The starting design was a 122-residue nanobody set against a winged helix-turn-helix transcriptional regulator from a Candidatus Lokiarchaeota archaeon. It sat mainly on the target's helices, using all three binding loops (CDRs) and a little of its framework.

Target sequence: MSKQIDWDTYSKLISSKYRLDIFLILSKNSLSPKQISLKTKISISHVSRTLKELEELNLVKCLTSEKIKKGKIFAISDESSIYLEEITRNLINKD

Starting nanobody: QVQLQESGGGSVQPGGSLTLSCAASGYTDGLFAMGWFRQAPGKENEGVAAINLDSGSTTYADSVKGRFTISRDNAKDTVYLRMNSLKPEDTAIYYCASLAIRGSGGRSGIYWGQGTQVTVSS

Predicted structure:
Amino acid sequence: MSKQIDWDTYSKLISSKYRLDIFLILSKNSLSPKQISLKTKISISHVSRTLKELEELNLVKCLTSEKIKKGKIFAISDESSIYLEEITRNLINKD
Amino acid sequence: QVQLQESGGGSVQPGGSLTLSCAASGYTDGLFAMGWFRQAPGKENEGVAAINLDSGSTTYADSVKGRFTISRDNAKDTVYLRMNSLKPEDTAIYYCASLAIRGSGGRSGIYWGQGTQVTVSS
């Protein structure tokens, strides 16, 4: 059941270059917002906003303790594996 | 700058086998997925197979399912397309493609190789 794609979520993921870029870079490594900003060249404020969007979609999760205000570390969520597979499938279908 | 180097193309008779390979280099933050496309004379480009480089999950076009196998090396920067039971309809230029994380433009993107010819005829 948790293995079904929510197509609304998928559409939101791929329709934003910020959401897609940040999602893909986190698929390789858990990273802080500062690290994401440096790697993507997206401003720290946009990174923070995009991470919030991705968390609301259950595509990323924060790995650090709730008590840690600075230096949070993010990763893709366990539920994200089906979205990664769909992105892979669409590699051979798309532009 | 991401570069893809294909090899393994050639001529075979119907029913024959070939294995294509594609090595990626020049990526900065990694590769997410790689795949193969082909373009036959007078036809549009079509996807053939793709693999998620981390999970190993694969996807195939219906026209090649059961005959072609995509796989990856241990370093996860080279993929192979083993093509069995080849038919004249498989004649095409085969292109490798990759979804790289942070290519030369600083953003995720799809990168293409130069292509390798596969010819299936008697």
């Amino acid at each position: 059941m948790s293995k079904q794609i929510d197509w609304d979520t998928y559409s939101k993921l791929i329709s934003s270059k910020y959401r897609l870029d940040i999602f893909l870079i986190l698929s390789k490594n858990s990273l802080s917002p500062k690290q994401i900003s440096l790697k993507t060249k997206i401003s720290i404020s946009h990174v923070s906003r995009t991470l919030k969007e991705l968390e609301e979609l259950n595509l990323v999760k924060c790995l650090t303790s709730e008590k840690i205000k600075k230096g949070k570390i993010f990763a893709i969520s366990d539920e994200s594996s089906i979205y990664l597979e769909e992105i892979t499938r669409n590699l051979i279908n798309k532009d | 700058q991401v570069q893809l180097q294909e090899s393994g193309g050639g001529s075979v008779q119907p029913g024959g086998s070939l294995t294509l390979s594609c090595a990626a280099s020049g990526y900065t933050d990694g590769l997410f997925a790689m795949g193969w496309f082909r373009q036959a004379p007078g036809k549009e480009n079509e996807g053939v197979a793709a693999i998620n480089l981390d999970s190993g999950s694969t996807t195939y076009a219906d026209s090649v399912k059961g005959r072609f196998t995509i796989s990856r090396d241990n370093a996860k920067d080279t993929v192979y397309l083993r093509m069995n039971s080849l038919k004249p309809e498989d004649t095409a230029i085969y292109y490798c493609a990759s979804l790289a994380i942070r290519g030369s433009g600083g953003r995720s993107g799809i990168y293409w190789g130069q292509g390798t010819q596969v010819t299936v005829s008697s």

Numbering is sequential along each chain and follows no antibody scheme. Every structure and outcome here was computed, and no affinity was measured.

CDR3 lay along target Lys17, Asp21, Leu24 and Ile25 and also reached Leu91. CDR2 touched target Lys28 and the stretch from Glu85 to Ile92, while CDR1 met target Leu24, Lys28 and Thr88. Each candidate was built on the parent, meaning the best design so far, and compared with it.

The first candidate, Ile110Gly in CDR3, had a negative predicted effect. The isoleucine had rested against target Leu91, and with glycine the complex could not be modelled reliably. Removing the side chain probably cost hydrophobic contact and may have loosened the loop.

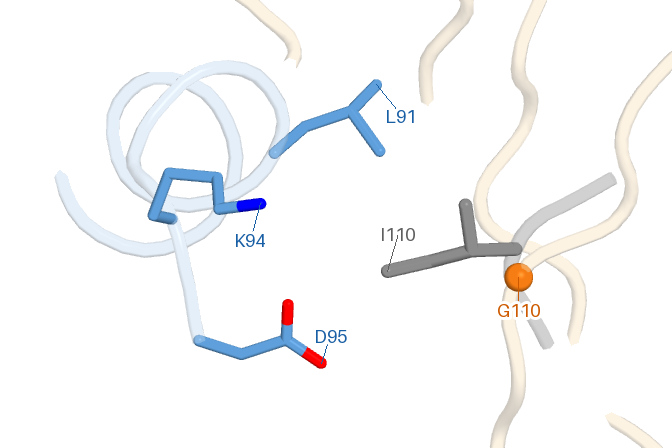
Ile110Gly near target Leu91, Lys94 and Asp95, with the old side chain gray, the new one orange and target residues blue, as in all close-ups. In every panel, a dashed line is a polar contact in that particular model; some don't hold up in repeat predictions, and the text doesn't count them.

For Asn52Asp in CDR2, the predicted effect was strongly negative. The asparagine had hydrogen-bonded to target Glu85 and leaned on Thr88, whereas the mutant had no dependable placement. Aspartate has nearly the same shape, but it trades a hydrogen-bond donor for a negative charge, which the nearby glutamate would be expected to repel.

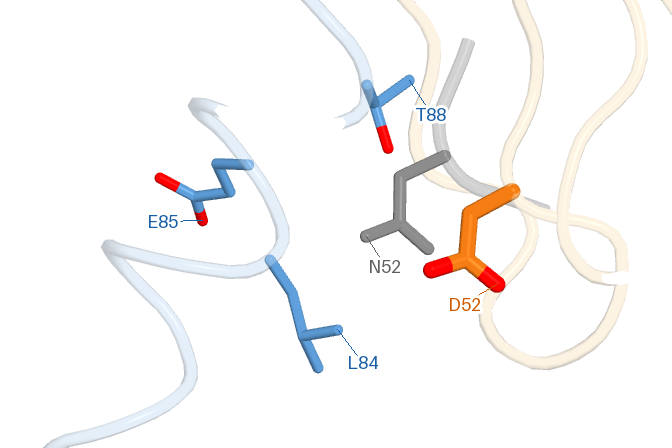
Asn52Asp beside target Leu84, Glu85 and Thr88.

Asp54Trp, also in CDR2, gave a negative predicted effect. The aspartate had lain against target Lys28 and formed a salt bridge with it. The mutant's binding geometry was uncertain, but a bulky, neutral indole cannot supply that charge pairing.

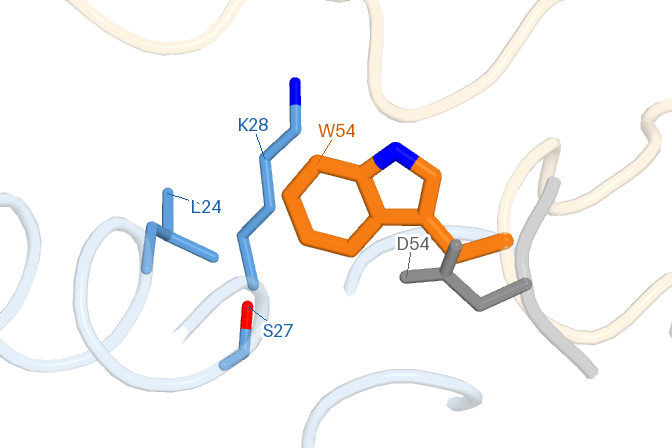
Asp54Trp with target Leu24, Ser27 and Lys28.

With Ile101Met in CDR3, the predicted effect was positive. Isoleucine had contacted target Ile25, while methionine lay against Asp21. Its longer, unbranched side chain may have fitted the helix surface more easily, though the contacts alone do not explain the gain. This candidate became the parent.

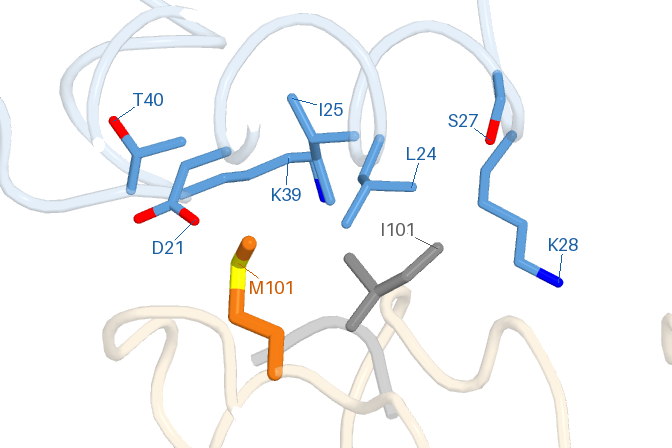
Ile101Met among target residues including Asp21, Leu24, Ile25 and Thr40.

Ser108Pro in CDR3 produced a large negative predicted effect. In the parent, the serine hydrogen-bonded to target Lys17 and Asp21 through both backbone and side chain. Proline has neither a hydroxyl nor a backbone NH, and it constrains the loop, which may be why no convincing complex emerged.

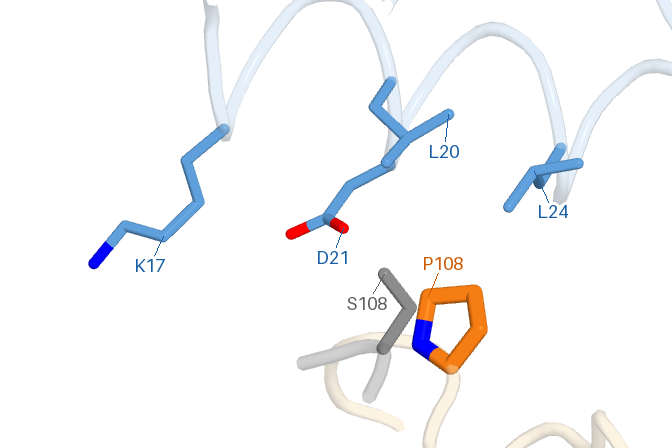
Ser108Pro facing target Lys17, Leu20, Asp21 and Leu24.

The predicted effect of Ser55Leu in CDR2 was strongly positive. Although the serine had hydrogen-bonded to target Glu85 in the starting design, it made no consistent contact in this parent. Leucine reached target Ser81 and Leu84, probably burying nonpolar surface that a small polar residue had left open. The mutation was carried forward alongside Ile101Met.

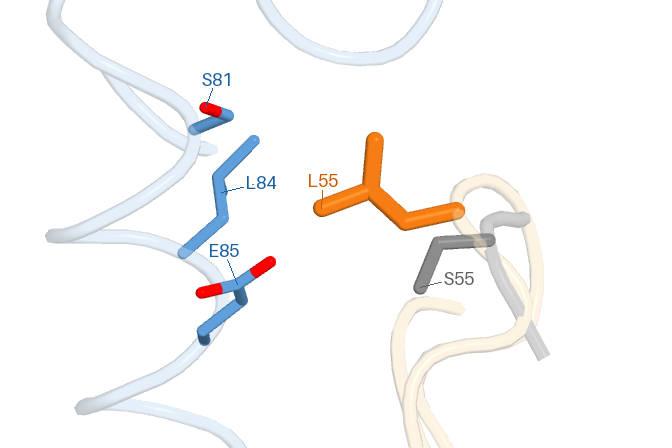
Ser55Leu next to target Ser81, Leu84 and Glu85.

Ile51Leu in CDR2 was predicted to have a negative effect. Both residues only grazed target Thr88, so direct contacts offer no explanation. The change in branching may have disturbed the support beneath the loop.

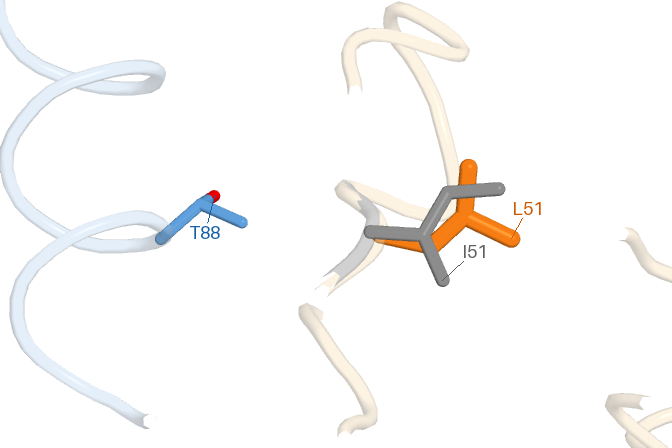
Ile51Leu and target Thr88.

Arg107Gln in CDR3 had a positive predicted effect. The arginine had formed a salt bridge with target Asp21, but it also pressed against Lys17, bringing like charges together. Glutamine kept the lysine contact without the charge, and relief of that repulsion plausibly outweighed the lost bridge. Elsewhere, binder Met101 gained contact with target Thr40 and binder Gly106 formed a backbone-to-backbone hydrogen bond with target Lys39, while binder Ala33 eased away from target Thr88. The parent now carried Ser55Leu/Ile101Met/Arg107Gln.

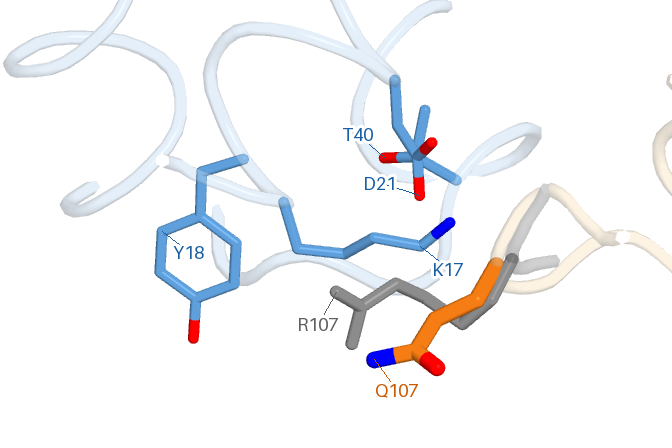
Arg107Gln with target Lys17, Tyr18, Asp21 and Thr40.

For Asp54His, the predicted effect was negative. Histidine hydrogen-bonded to the backbone of target Ser27, but the packing and salt bridge that aspartate had made with Lys28 were gone. The new bond was apparently a poor exchange for the charge pair.

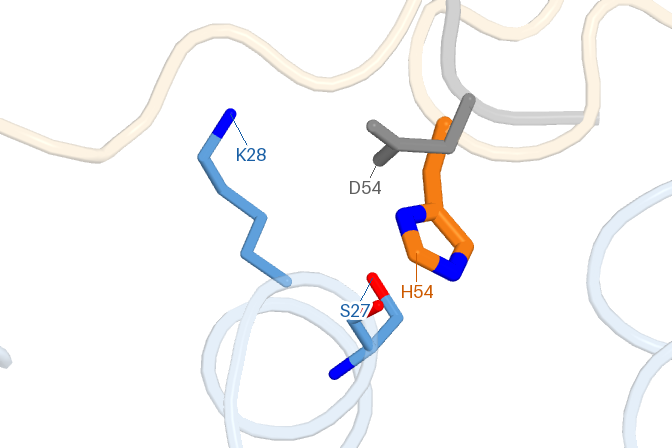
Asp54His beside target Ser27 and Lys28.

Asn52Tyr brought a negative predicted effect. In this parent, the asparagine nestled against target Thr88 and hydrogen-bonded to it. Tyrosine instead reached target Leu24 and Leu84 and bonded to Ser27. Binder Thr59 picked up target Thr88 and binder Met101 picked up target Ile25, but binder Ala50 lost target Ile92. The large ring may have shifted the fit at a cost that its new contacts could not repay.

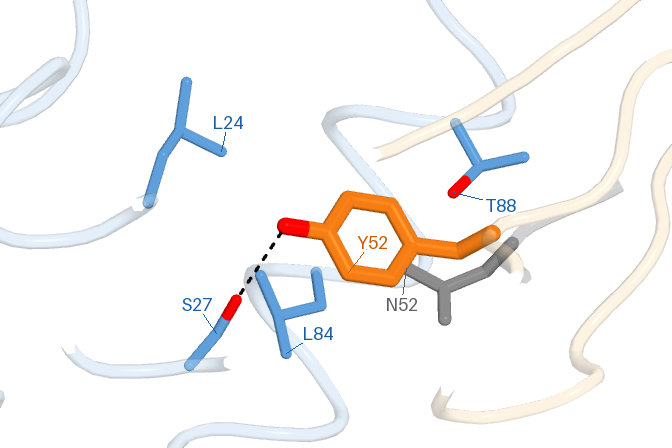
Asn52Tyr among target Leu24, Ser27, Leu84 and Thr88.

The predicted effect of Thr59Ser in CDR2 was neutral. Threonine had touched target Arg89 and Ile92, and serine, one methyl group smaller, kept only Arg89. That bit of contact with Ile92 seemed to matter little, and the parent was retained.

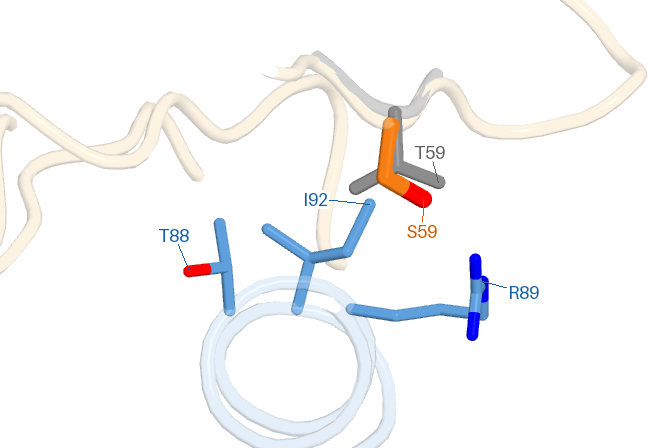
Thr59Ser near target Thr88, Arg89 and Ile92.

Gly106Ser in CDR3 had a negative predicted effect. The glycine's backbone hydrogen bond to target Lys39 disappeared, and serine found no lasting contact, although binder framework residue Phe37 gained one with target Leu91. Glycine can adopt backbone angles that are difficult for other residues, and this loop may have needed them.

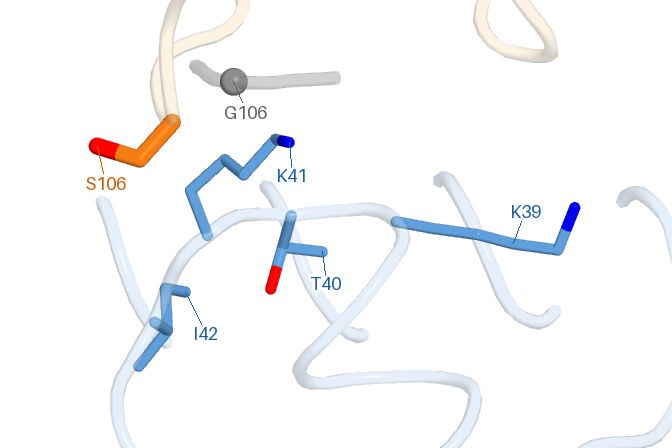
Gly106Ser alongside target Lys39, Thr40, Lys41 and Ile42.

With Gly106Leu, the predicted effect was likewise negative. The bond to target Lys39 was again lost with no replacement at that position. Binder Phe37 gained target Leu91, but binder Phe32 and Met101 let go of target Ile25 and Thr40, respectively. Since both a small polar and a larger nonpolar residue fared poorly, having a side chain at all may have been the problem.

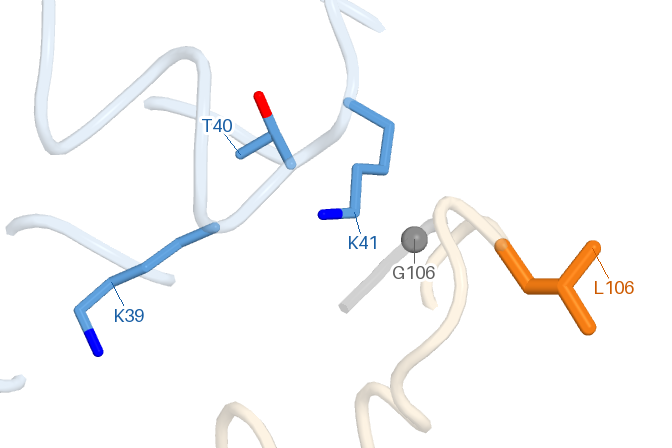
Gly106Leu alongside target Lys39, Thr40 and Lys41.

Asp54Gly yielded a negative predicted effect. Glycine gave up the interaction with target Lys28 and made no stable contact of its own. Binder Gly106 also lost its bond to target Lys39, while binder Phe37 gained target Leu91. Tryptophan, histidine and glycine differ widely in size, so the missing negative charge was the likeliest common cause.

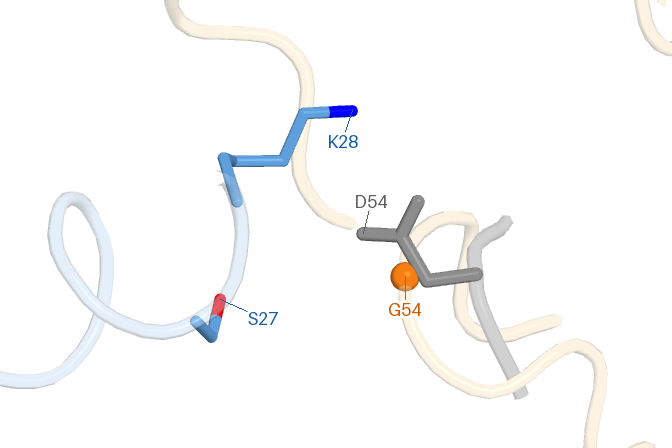
Asp54Gly near target Ser27 and Lys28.

Ala33Leu in CDR1 came out with a neutral predicted effect. Alanine had only brushed target Thr88 and Leu91, whereas leucine settled against Ile87 and Thr88. Binder Phe37 gained target Leu91, and binder Thr59 gained target Thr88. However, binder Asn52 lost both its packing and its hydrogen bond with target Thr88, and binder Ala50 lost target Ile92. Gains and losses appeared to cancel, and the alanine stayed.

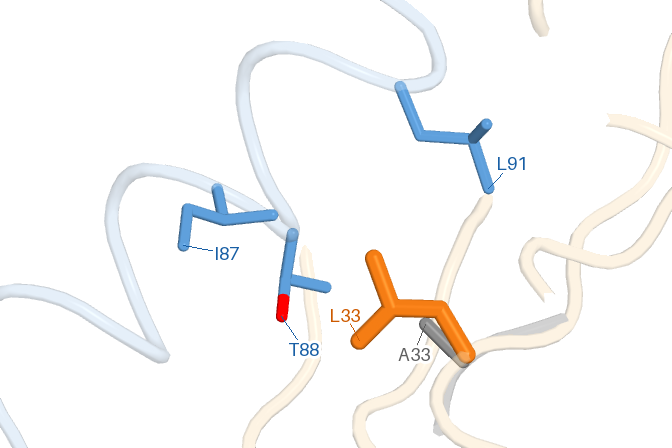
Ala33Leu facing target Ile87, Thr88 and Leu91.

For Phe32Glu in CDR1, the predicted effect was sharply negative. The aromatic ring had covered target Leu24, Ile25 and Lys28, and without it the nanobody could not be positioned with any certainty. Even with a lysine nearby, a carboxylate was probably a poor match for this largely hydrophobic patch.

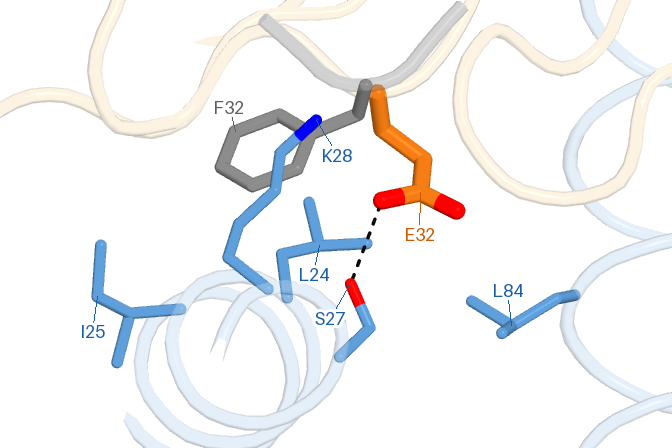
Phe32Glu with target Leu24, Ile25, Ser27, Lys28 and Leu84.

Ser108Asn had a strongly negative predicted effect. Asparagine kept a side-chain hydrogen bond to target Asp21, but serine's backbone bonds and its link to Lys17 vanished. Binder Phe32 lost target Ile25 and binder Gly106 lost target Lys39, though binder Phe37 gained target Leu91. Taken with the proline result, this suggested that the site needed serine's particular combination of small size, hydroxyl and available backbone.

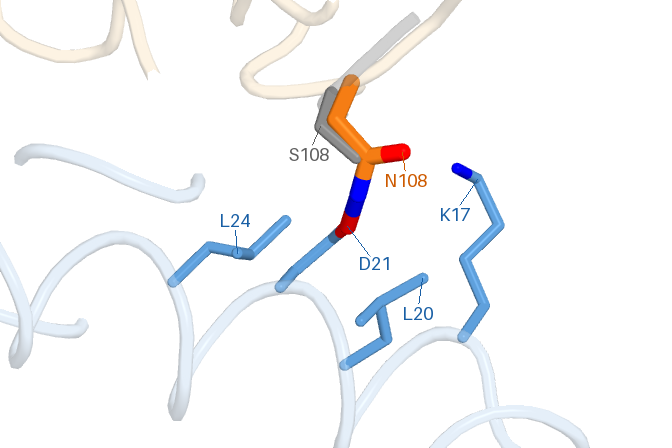
Ser108Asn facing target Lys17, Leu20, Asp21 and Leu24.

The best design overall was Ser55Leu/Ile101Met/Arg107Gln. Its predicted improvement over the start was large, and its interface was modelled with confidence.

Final nanobody: QVQLQESGGGSVQPGGSLTLSCAASGYTDGLFAMGWFRQAPGKENEGVAAINLDLGSTTYADSVKGRFTISRDNAKDTVYLRMNSLKPEDTAIYYCASLAMRGSGGQSGIYWGQGTQVTVSS

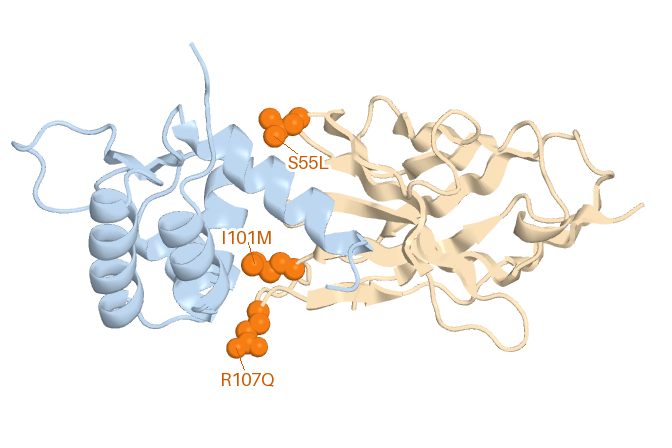
The whole final complex, with the target pale blue, the binder pale orange and the side chains that differ from the start as orange spheres.

Against this target, the predictions favored hydrophobic cover on the helices, held in register by well-placed polar groups. On the binder, that meant an aromatic ring at position 32 over target Leu24, Ile25 and Lys28, a leucine at 55 against target Ser81 and Leu84, and a flexible methionine at 101 by target Asp21 and Thr40. Isoleucine was also preferred at binder positions 51 and 110.

The favored polar anchors were binder Ser108 bonding to target Lys17 and Asp21, binder Asp54 pairing with target Lys28, and a compact, neutral Asn52 at target Thr88. Binder position 106 did best as glycine, with its backbone meeting target Lys39, and position 107 did better as an uncharged glutamine than as arginine. Positions 33 and 59 tolerated the substitutions tried without benefit.

The predictions disfavored like charges beside target Lys17 or Glu85, a charge on the Leu24 and Ile25 patch, and side chains that gained new contacts by giving up an established salt bridge to Lys28 or the close fit at Thr88.